Biochemist: A phenylalanine on one of the target's strands lies right beneath the binder's loops. The target is 30S ribosomal protein S24e from Candidatus Pacearchaeota, and the binder is a nanobody, numbered sequentially along its chain.

Target: MKIQKDFKNDLLGRREIEGFMEHTENPGKEGAKKAVVDFLKVDGNLVVIKRVVGNFGSNVFYVEAYVYDNEDAMKKVEPKPKEKKK

Starting nanobody: QVQLVESGGGLVQTGGSLRLSCAASGRTDNILEMGWFRQAPGKEREFVSSIGWSSGSTFYANSVKGRFTISRDNAKNTVYLQMNSLKAEDTAVYYCAALVARFSGGRFRGFEYYWGQGTQVTVSS

Backbone model:
């Protein structure tokens, strides 16, 4: 990854990351999360991928991600997943 | 704002080799990837090969794997395409391309390609 922006948002308790990654196809949010975790050495449970943007014929992808300080900060901001029955 | 100049095209017999060069000039600081596309008569432009500008990672279309090699010289802002074991099917205009990130007001606005004028490669029997 090549980091373009790494902004600490103290009000929301998170780092706001923008950067580029290389991949043979769209990495999806899972691949982008792996790249963020591996590059920044952070806990993947605290990483939220907001956007992955590609371009046709290109192996470069733009990634926007948040890295929260802790689960409490993340719970206050991120939408809660709906609980599944069955 | 990026200018690309290709060279090295020409006429060659099947089984032969050519080396294409592409020199980048202008505002090269935002180049993320450089590479080659080709267009044969009556066909759409197709991806051939690319190289990540900072990483050096290489990518190839299946039709050229094992025969073509992309490389770069960062000091000269130049990429090369070594084409070996050329076939009639490789006959095309080869275009150099540079992928650039666009920013406006500090925000990412998308990707943009810059293109060279093309160099003809003709492979004859």
């Amino acid at each position: 990854m090549k980091i373009q922006k790494d902004f600490k948002n103290d009000l929301l308790g998170r780092r706001e990351i923008e950067g580029f990654m290389e991949h043979t196809e769209n990495p999806g949010k899972e691949g982008a999360k792996k790249a963020v975790v591996d590059f920044l050495k952070v806990d993947g449970n605290l990483v939220v991928i907001k956007r992955v943007v590609g371009n046709f014929g290109s192996n470069v992808f733009y990634v926007e991600a948040y890295v929260y300080d802790n689960e409490d900060a993340m719970k206050k901001v991120e939408p809660k997943p709906k609980e599944k029955k069955k | 704002q990026v200018q690309l100049v290709e060279s090295g095209g020409g006429l060659v017999q099947t089984g032969g080799s050519l080396r294409l060069s592409c020199a980048a000039s202008g505002r090269t600081d935002n180049i993320l990837e450089m590479g080659w596309f080709r267009q044969a008569p009556g066909k759409e432009r197709e991806f051939v090969s690319s190289i990540g500008w900072s990483s050096g990672s290489t990518f190839y279309a299946n039709s050229v794997k094992g025969r073509f090699t992309i490389s770069r010289d960062n000091a000269k802002n130049t990429v090369y395409l070594q084409m070996n074991s050329l076939k009639a099917e490789d006959t095309a205009v080869y275009y150099c391309a540079a992928l650039v990130a666009r920013f406006s007001g500090g925000r990412f606005r998308g990707f943009e390609y810059y293109w060279g004028q093309g160099t003809q490669v003709t492979v004859s029997s």

Structural biologist: That is the target's F20, which forms a hydrophobic patch with V53, V60 and Y62, bordered by polar E22 and a loop from G54 to N59. All structures and outcomes here come from a prediction model, and real binding may differ.

Biochemist: How does the first trial, F111→M/Y113→E in CDR3, fare?

Structural biologist: It is predicted to be harmful. F111 lies across the target's patch and adjoining loop, while Y113 hydrogen-bonds to the backbone of target G57. With both rings replaced, the model finds no reliable pose, and either mutation could be responsible.

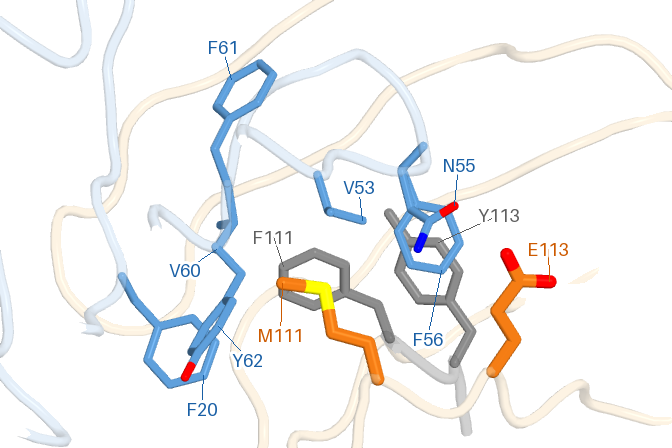
F111→M/Y113→E near target F20, N55 and Y62, with old side chains gray, new ones orange and target residues blue. In every panel, a dashed line is a polar contact in that particular model; the text counts only contacts that most of the models share.

Biochemist: And S50→I/S57→D in CDR2?

Structural biologist: That ranks lower. These serines hydrogen-bond to target N59 and E22, respectively. The new placement is uncertain, but isoleucine's side chain cannot hydrogen-bond, and aspartate may repel E22.

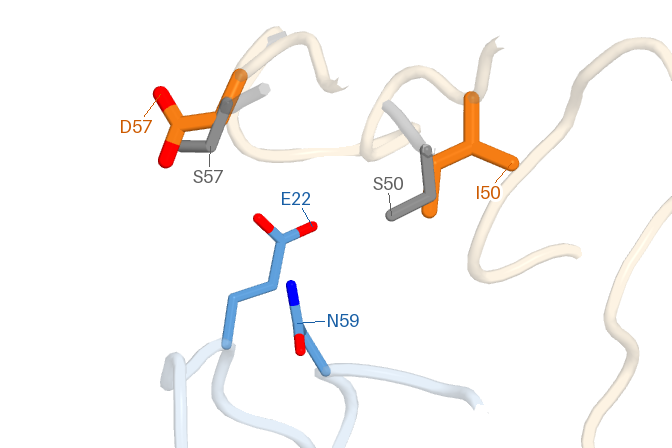
S50→I/S57→D with target E22 and N59.

Biochemist: What about F111→V alone?

Structural biologist: A predicted loss. No dependable pose emerges; short, β-branched valine may fail to reach the target surface that phenylalanine covers.

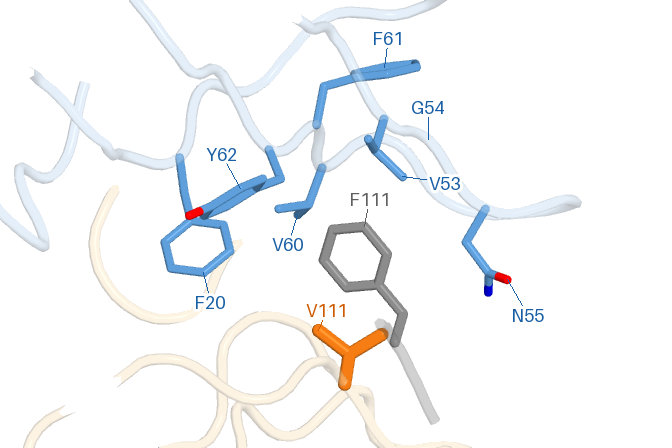
F111→V, overlaid on the earlier pose, with target F20, V53 and Y62.

Biochemist: L32→F/F103→Y, in CDR1 and CDR3?

Structural biologist: The pair is predicted to impair binding. L32 rests against target F20 and V60, and F103 against Q4 and F20. Added bulk could crowd F20, though the complex is too uncertain to tell.

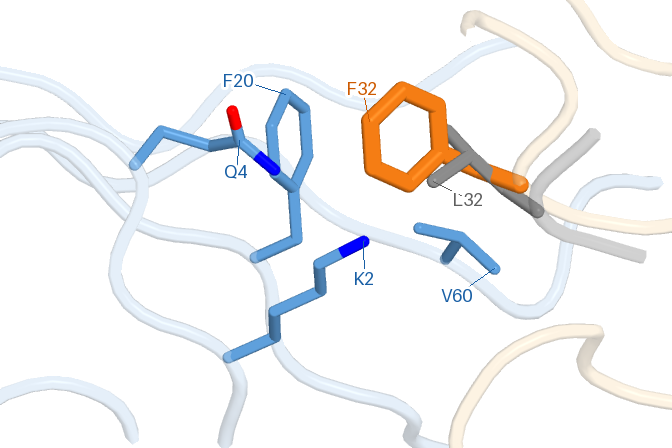
L32→F with target Q4, F20 and V60.

Biochemist: What does L32→Y/Y113→F do?

Structural biologist: It is predicted to be deleterious. It enlarges the side chain facing target F20 and removes the hydroxyl that probably bonds to target G57. Either could explain the unresolved pose.

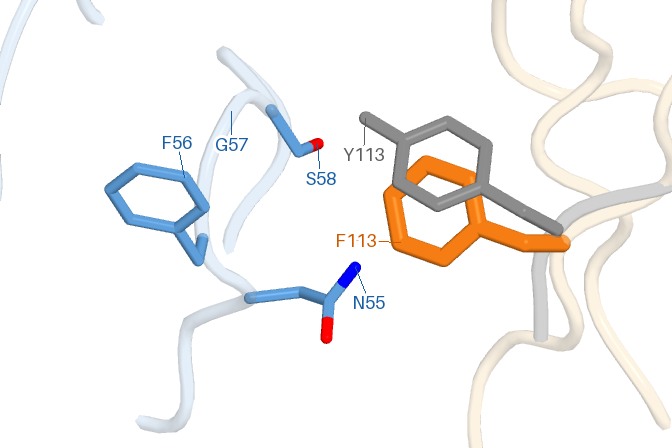
Y113→F, overlaid on the earlier pose, beside target N55 to S58.

Biochemist: And F111→L?

Structural biologist: A predicted gain, making it the running best. Leucine gives up the ring's broad coverage, keeping contact with target G54 and forming a backbone hydrogen bond to N55. Binder Y113 now leans against N55, and E33 against target N59. Meanwhile, E33 loses its bond to target S58, and F103 and F108 leave F20. Leucine may let CDR3 settle against the target's loop in a way that valine and phenylalanine do not.

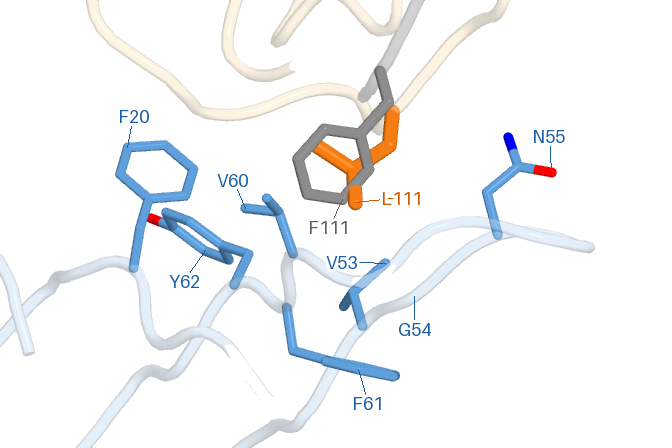
F111→L with target F20, G54, N55 and Y62.

Biochemist: Carrying L111 forward, what does L32→F do alone?

Structural biologist: It ranks far lower, with no credible docking. This isolates position 32, suggesting that the space against target F20 and V60 suits leucine better than a rigid ring.

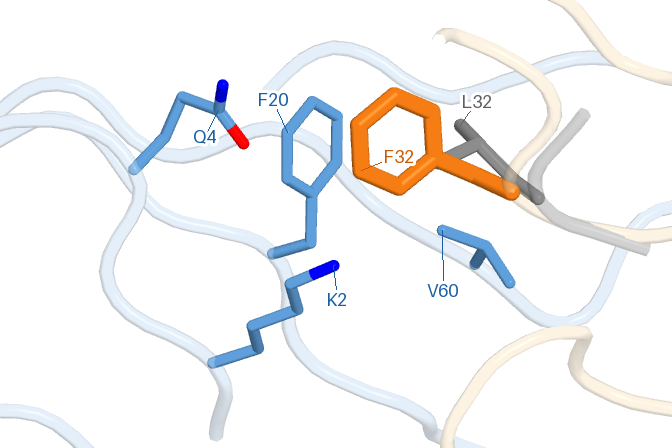
L32→F beside target F20 and V60.

Biochemist: S57→R?

Structural biologist: A large predicted loss. The serine that hydrogen-bonds to target E22 is gone, and the pose becomes unreliable. Arginine could in principle pair with glutamate, but opposite charges seem insufficient in this design.

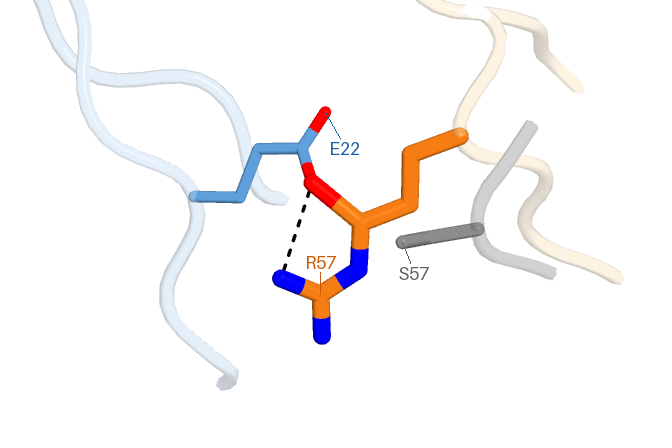
S57→R with target E22.

Biochemist: How about S55→G/F59→L, both in CDR2?

Structural biologist: They rank lower together. Binder S55 also hydrogen-bonds to target E22, and binder F59 covers target T24 and N59. Losing the hydroxyl or the flat ring might explain why the model cannot settle on a complex.

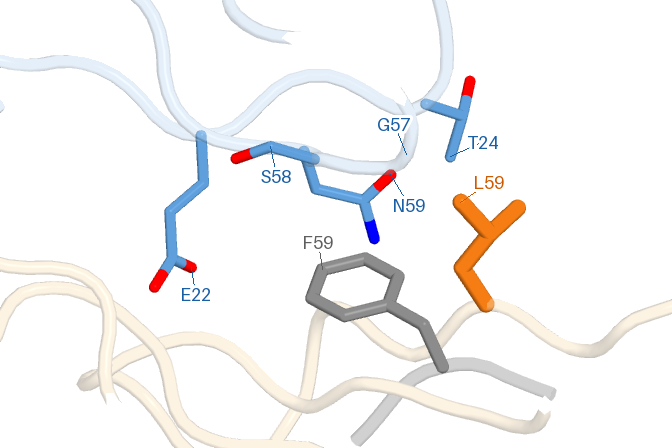
F59→L with target E22, T24 and N59.

Biochemist: And S54→T/L99→I, in CDR2 and CDR3?

Structural biologist: These are predicted to be very harmful. S54 only grazes target K2, while L99 nestles against target S58 and V60. Both replacements branch next to the backbone, which might disturb the loops, but there is no trustworthy pose to check.

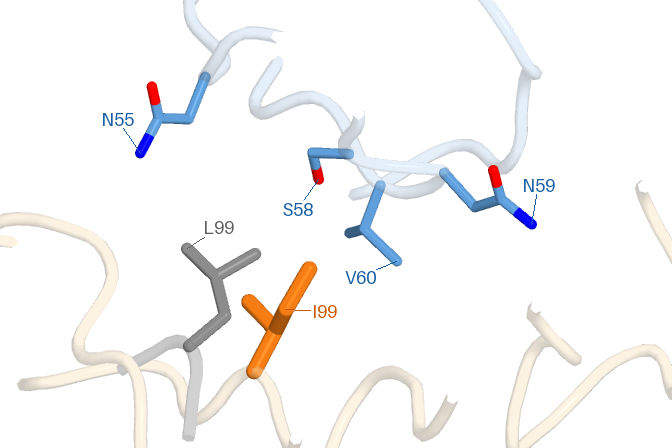
L99→I with target S58, N59 and V60.

Biochemist: What happens with L32→Y/F108→W?

Structural biologist: Binding is predicted to be greatly impaired. L32 meets target F20 and V60, and CDR3's F108 meets V53 and Y62. The variant cannot be placed reliably. Crowding at 32 is again plausible, so tryptophan's own effect stays unknown.

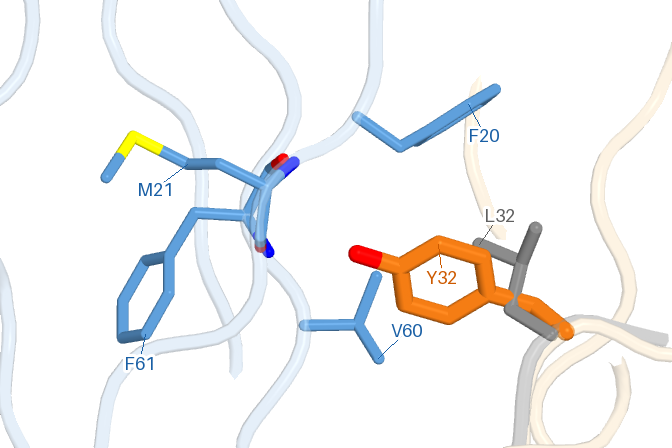
L32→Y, overlaid on the earlier pose, with target F20 and V60.

Biochemist: L32→F/E112→D?

Structural biologist: It ranks much lower and lacks a convincing pose. CDR3's E112 only brushes target N55. Since L32→F alone is already a large predicted loss, we learn little about aspartate.

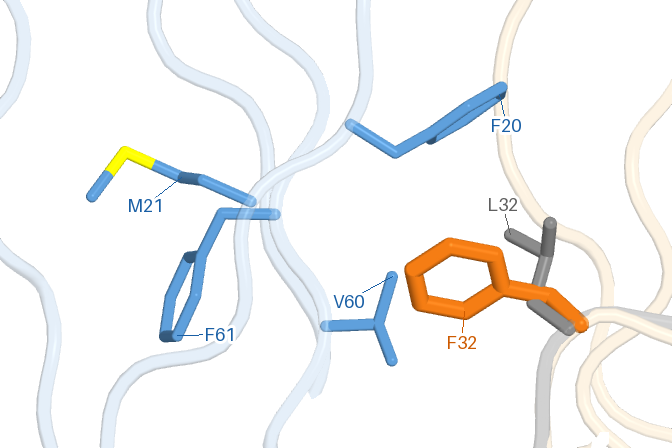
L32→F, overlaid on the earlier pose, near target F20, V60 and F61.

Biochemist: What about E33→A in CDR1?

Structural biologist: That is predicted to be strongly deleterious. E33 hydrogen-bonds to the side chain and backbone of target N59 and lies along N59 and V60. Alanine has neither that reach nor the carboxylate, and the docking becomes doubtful, suggesting that E33 is an anchor.

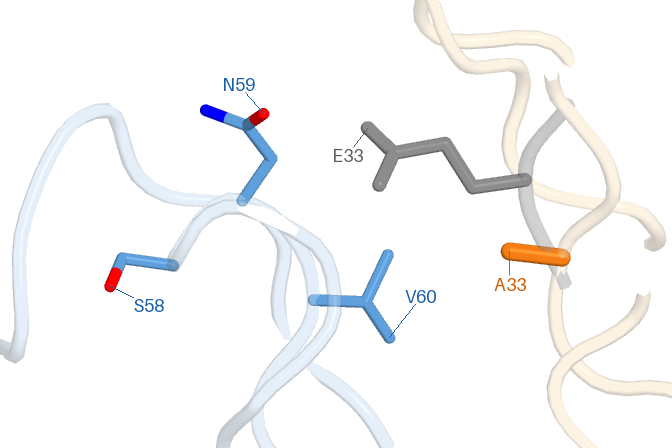
E33→A with target S58, N59 and V60.

Biochemist: And S50→Q/S54→Y?

Structural biologist: A predicted loss. Glutamine is polar but may be too long to reproduce S50's bond to target N59, while tyrosine adds bulk near target K2. With the placement uncertain, neither can be singled out.

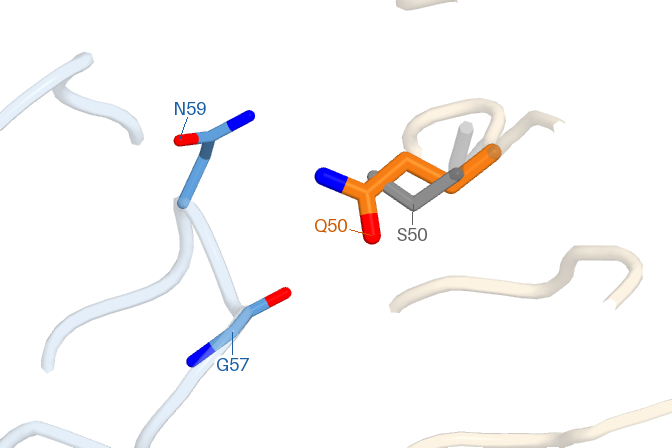
S50→Q with target G57 and N59.

Biochemist: How does S57→R/E112→P fare?

Structural biologist: It is predicted to be highly beneficial and becomes the running best. R57 lies against target E22 in place of serine's hydrogen bond, and P112, like the glutamate, only skims N55. Its neighbors make new contacts, L111 with target F61 and Y113 with F56, while E33 loses its bond to the N59 side chain.

The contacts hardly explain so large a change. Since arginine alone ranks far lower, proline appears necessary, perhaps by stiffening CDR3 or removing a negative charge. Without a proline-only variant, we cannot say whether arginine contributes.

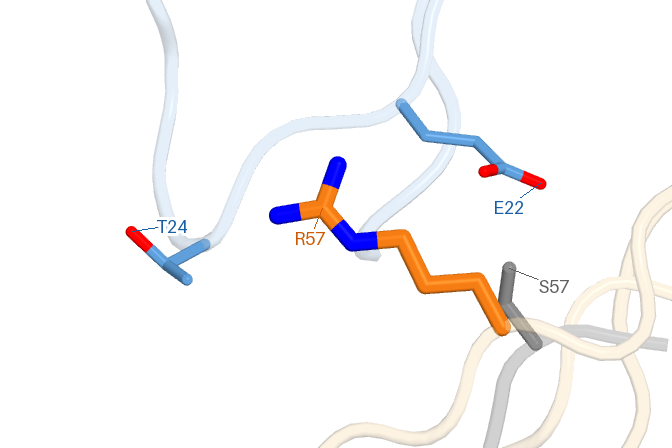
S57→R with target E22 and T24.

Biochemist: Keeping those mutations, what does A101→I in CDR3 do?

Structural biologist: It is predicted to be harmful. Isoleucine retains alanine's contact with target F20 and also reaches Y62, but binder L111 loses touch with target F61. The bulk may nudge CDR3 out of position.

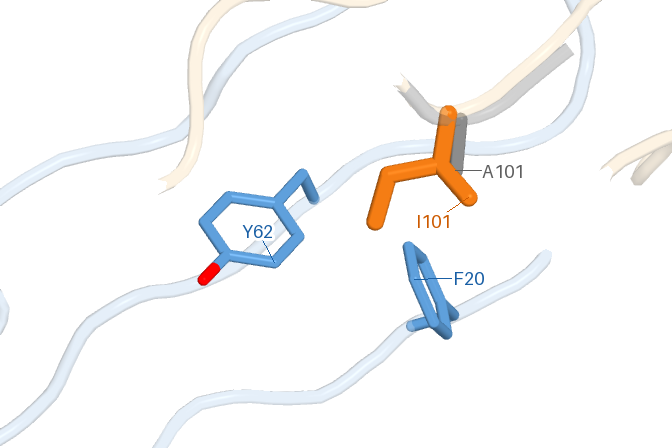
A101→I with target F20 and Y62.

Biochemist: And L99→G/F103→Y?

Structural biologist: That ranks far lower, with no well-defined complex. In the running best, L99 touches target S58 and F103 touches Q4. Glycine removes a side chain and may loosen CDR3, though tyrosine's added hydroxyl could also matter.

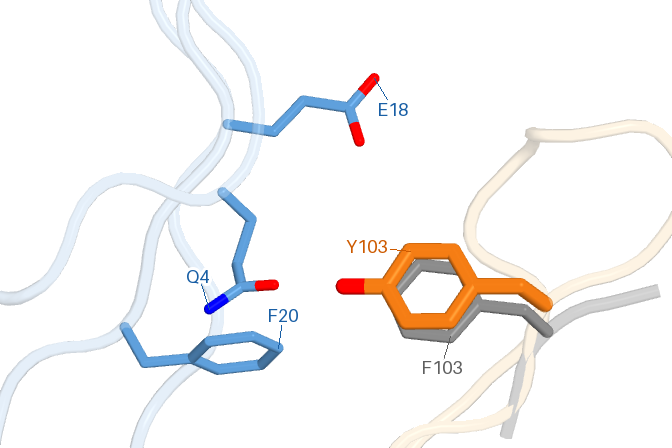
F103→Y with target Q4, E18 and F20.

Biochemist: Which design is best overall?

Structural biologist: The one carrying S57→R/F111→L/E112→P. It ranks far higher than the start, although its interface is predicted with only moderate confidence.

Final nanobody: QVQLVESGGGLVQTGGSLRLSCAASGRTDNILEMGWFRQAPGKEREFVSSIGWSSGRTFYANSVKGRFTISRDNAKNTVYLQMNSLKAEDTAVYYCAALVARFSGGRFRGLPYYWGQGTQVTVSS

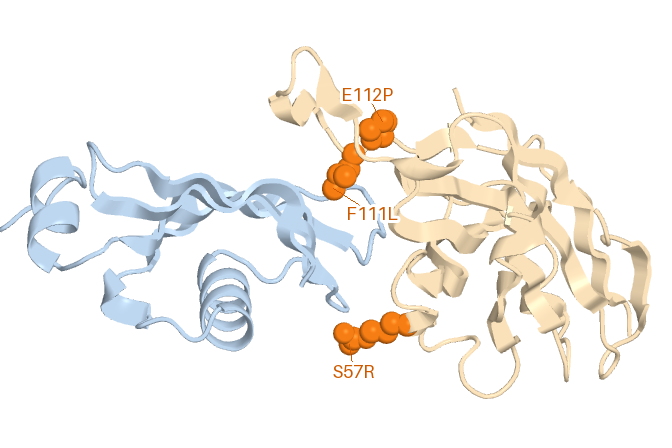
The final complex, with the target pale blue, the binder pale orange and the mutated side chains as orange spheres.

Biochemist: So what does this target want from a binder?

Structural biologist: The predictions favor compact hydrophobic side chains over the target's F20: leucine at binder position 32, also touching V60, and alanine at 101. Binder F103 and F108 flank them, against Q4 and against V53 and Y62.

Along the target's loop, they favor glutamate at 33, bonding to the backbone of N59 and V60, and leucine at 111, meeting G54, N55 and nearby F61. Binder Y113 lies against N55 and F56 and bonds to the backbone of F56 and S58, while framework F37 meets F56 and G57 and L99 touches S58.

At the polar edge, the favored design keeps small hydrogen-bonding serines, 50 for target N59 and 55 for E22, with binder F59 over T24 and N59. These change only in paired trials, so their individual importance is less certain. Arginine at 57 is favored only alongside proline at 112.

The predictions argue against aromatic rings at 32, alanine at 33, isoleucine at 101, valine at 111 and arginine at 57 on its own. Fit against the target's loop appears to matter more than covering as much of its hydrophobic patch as possible.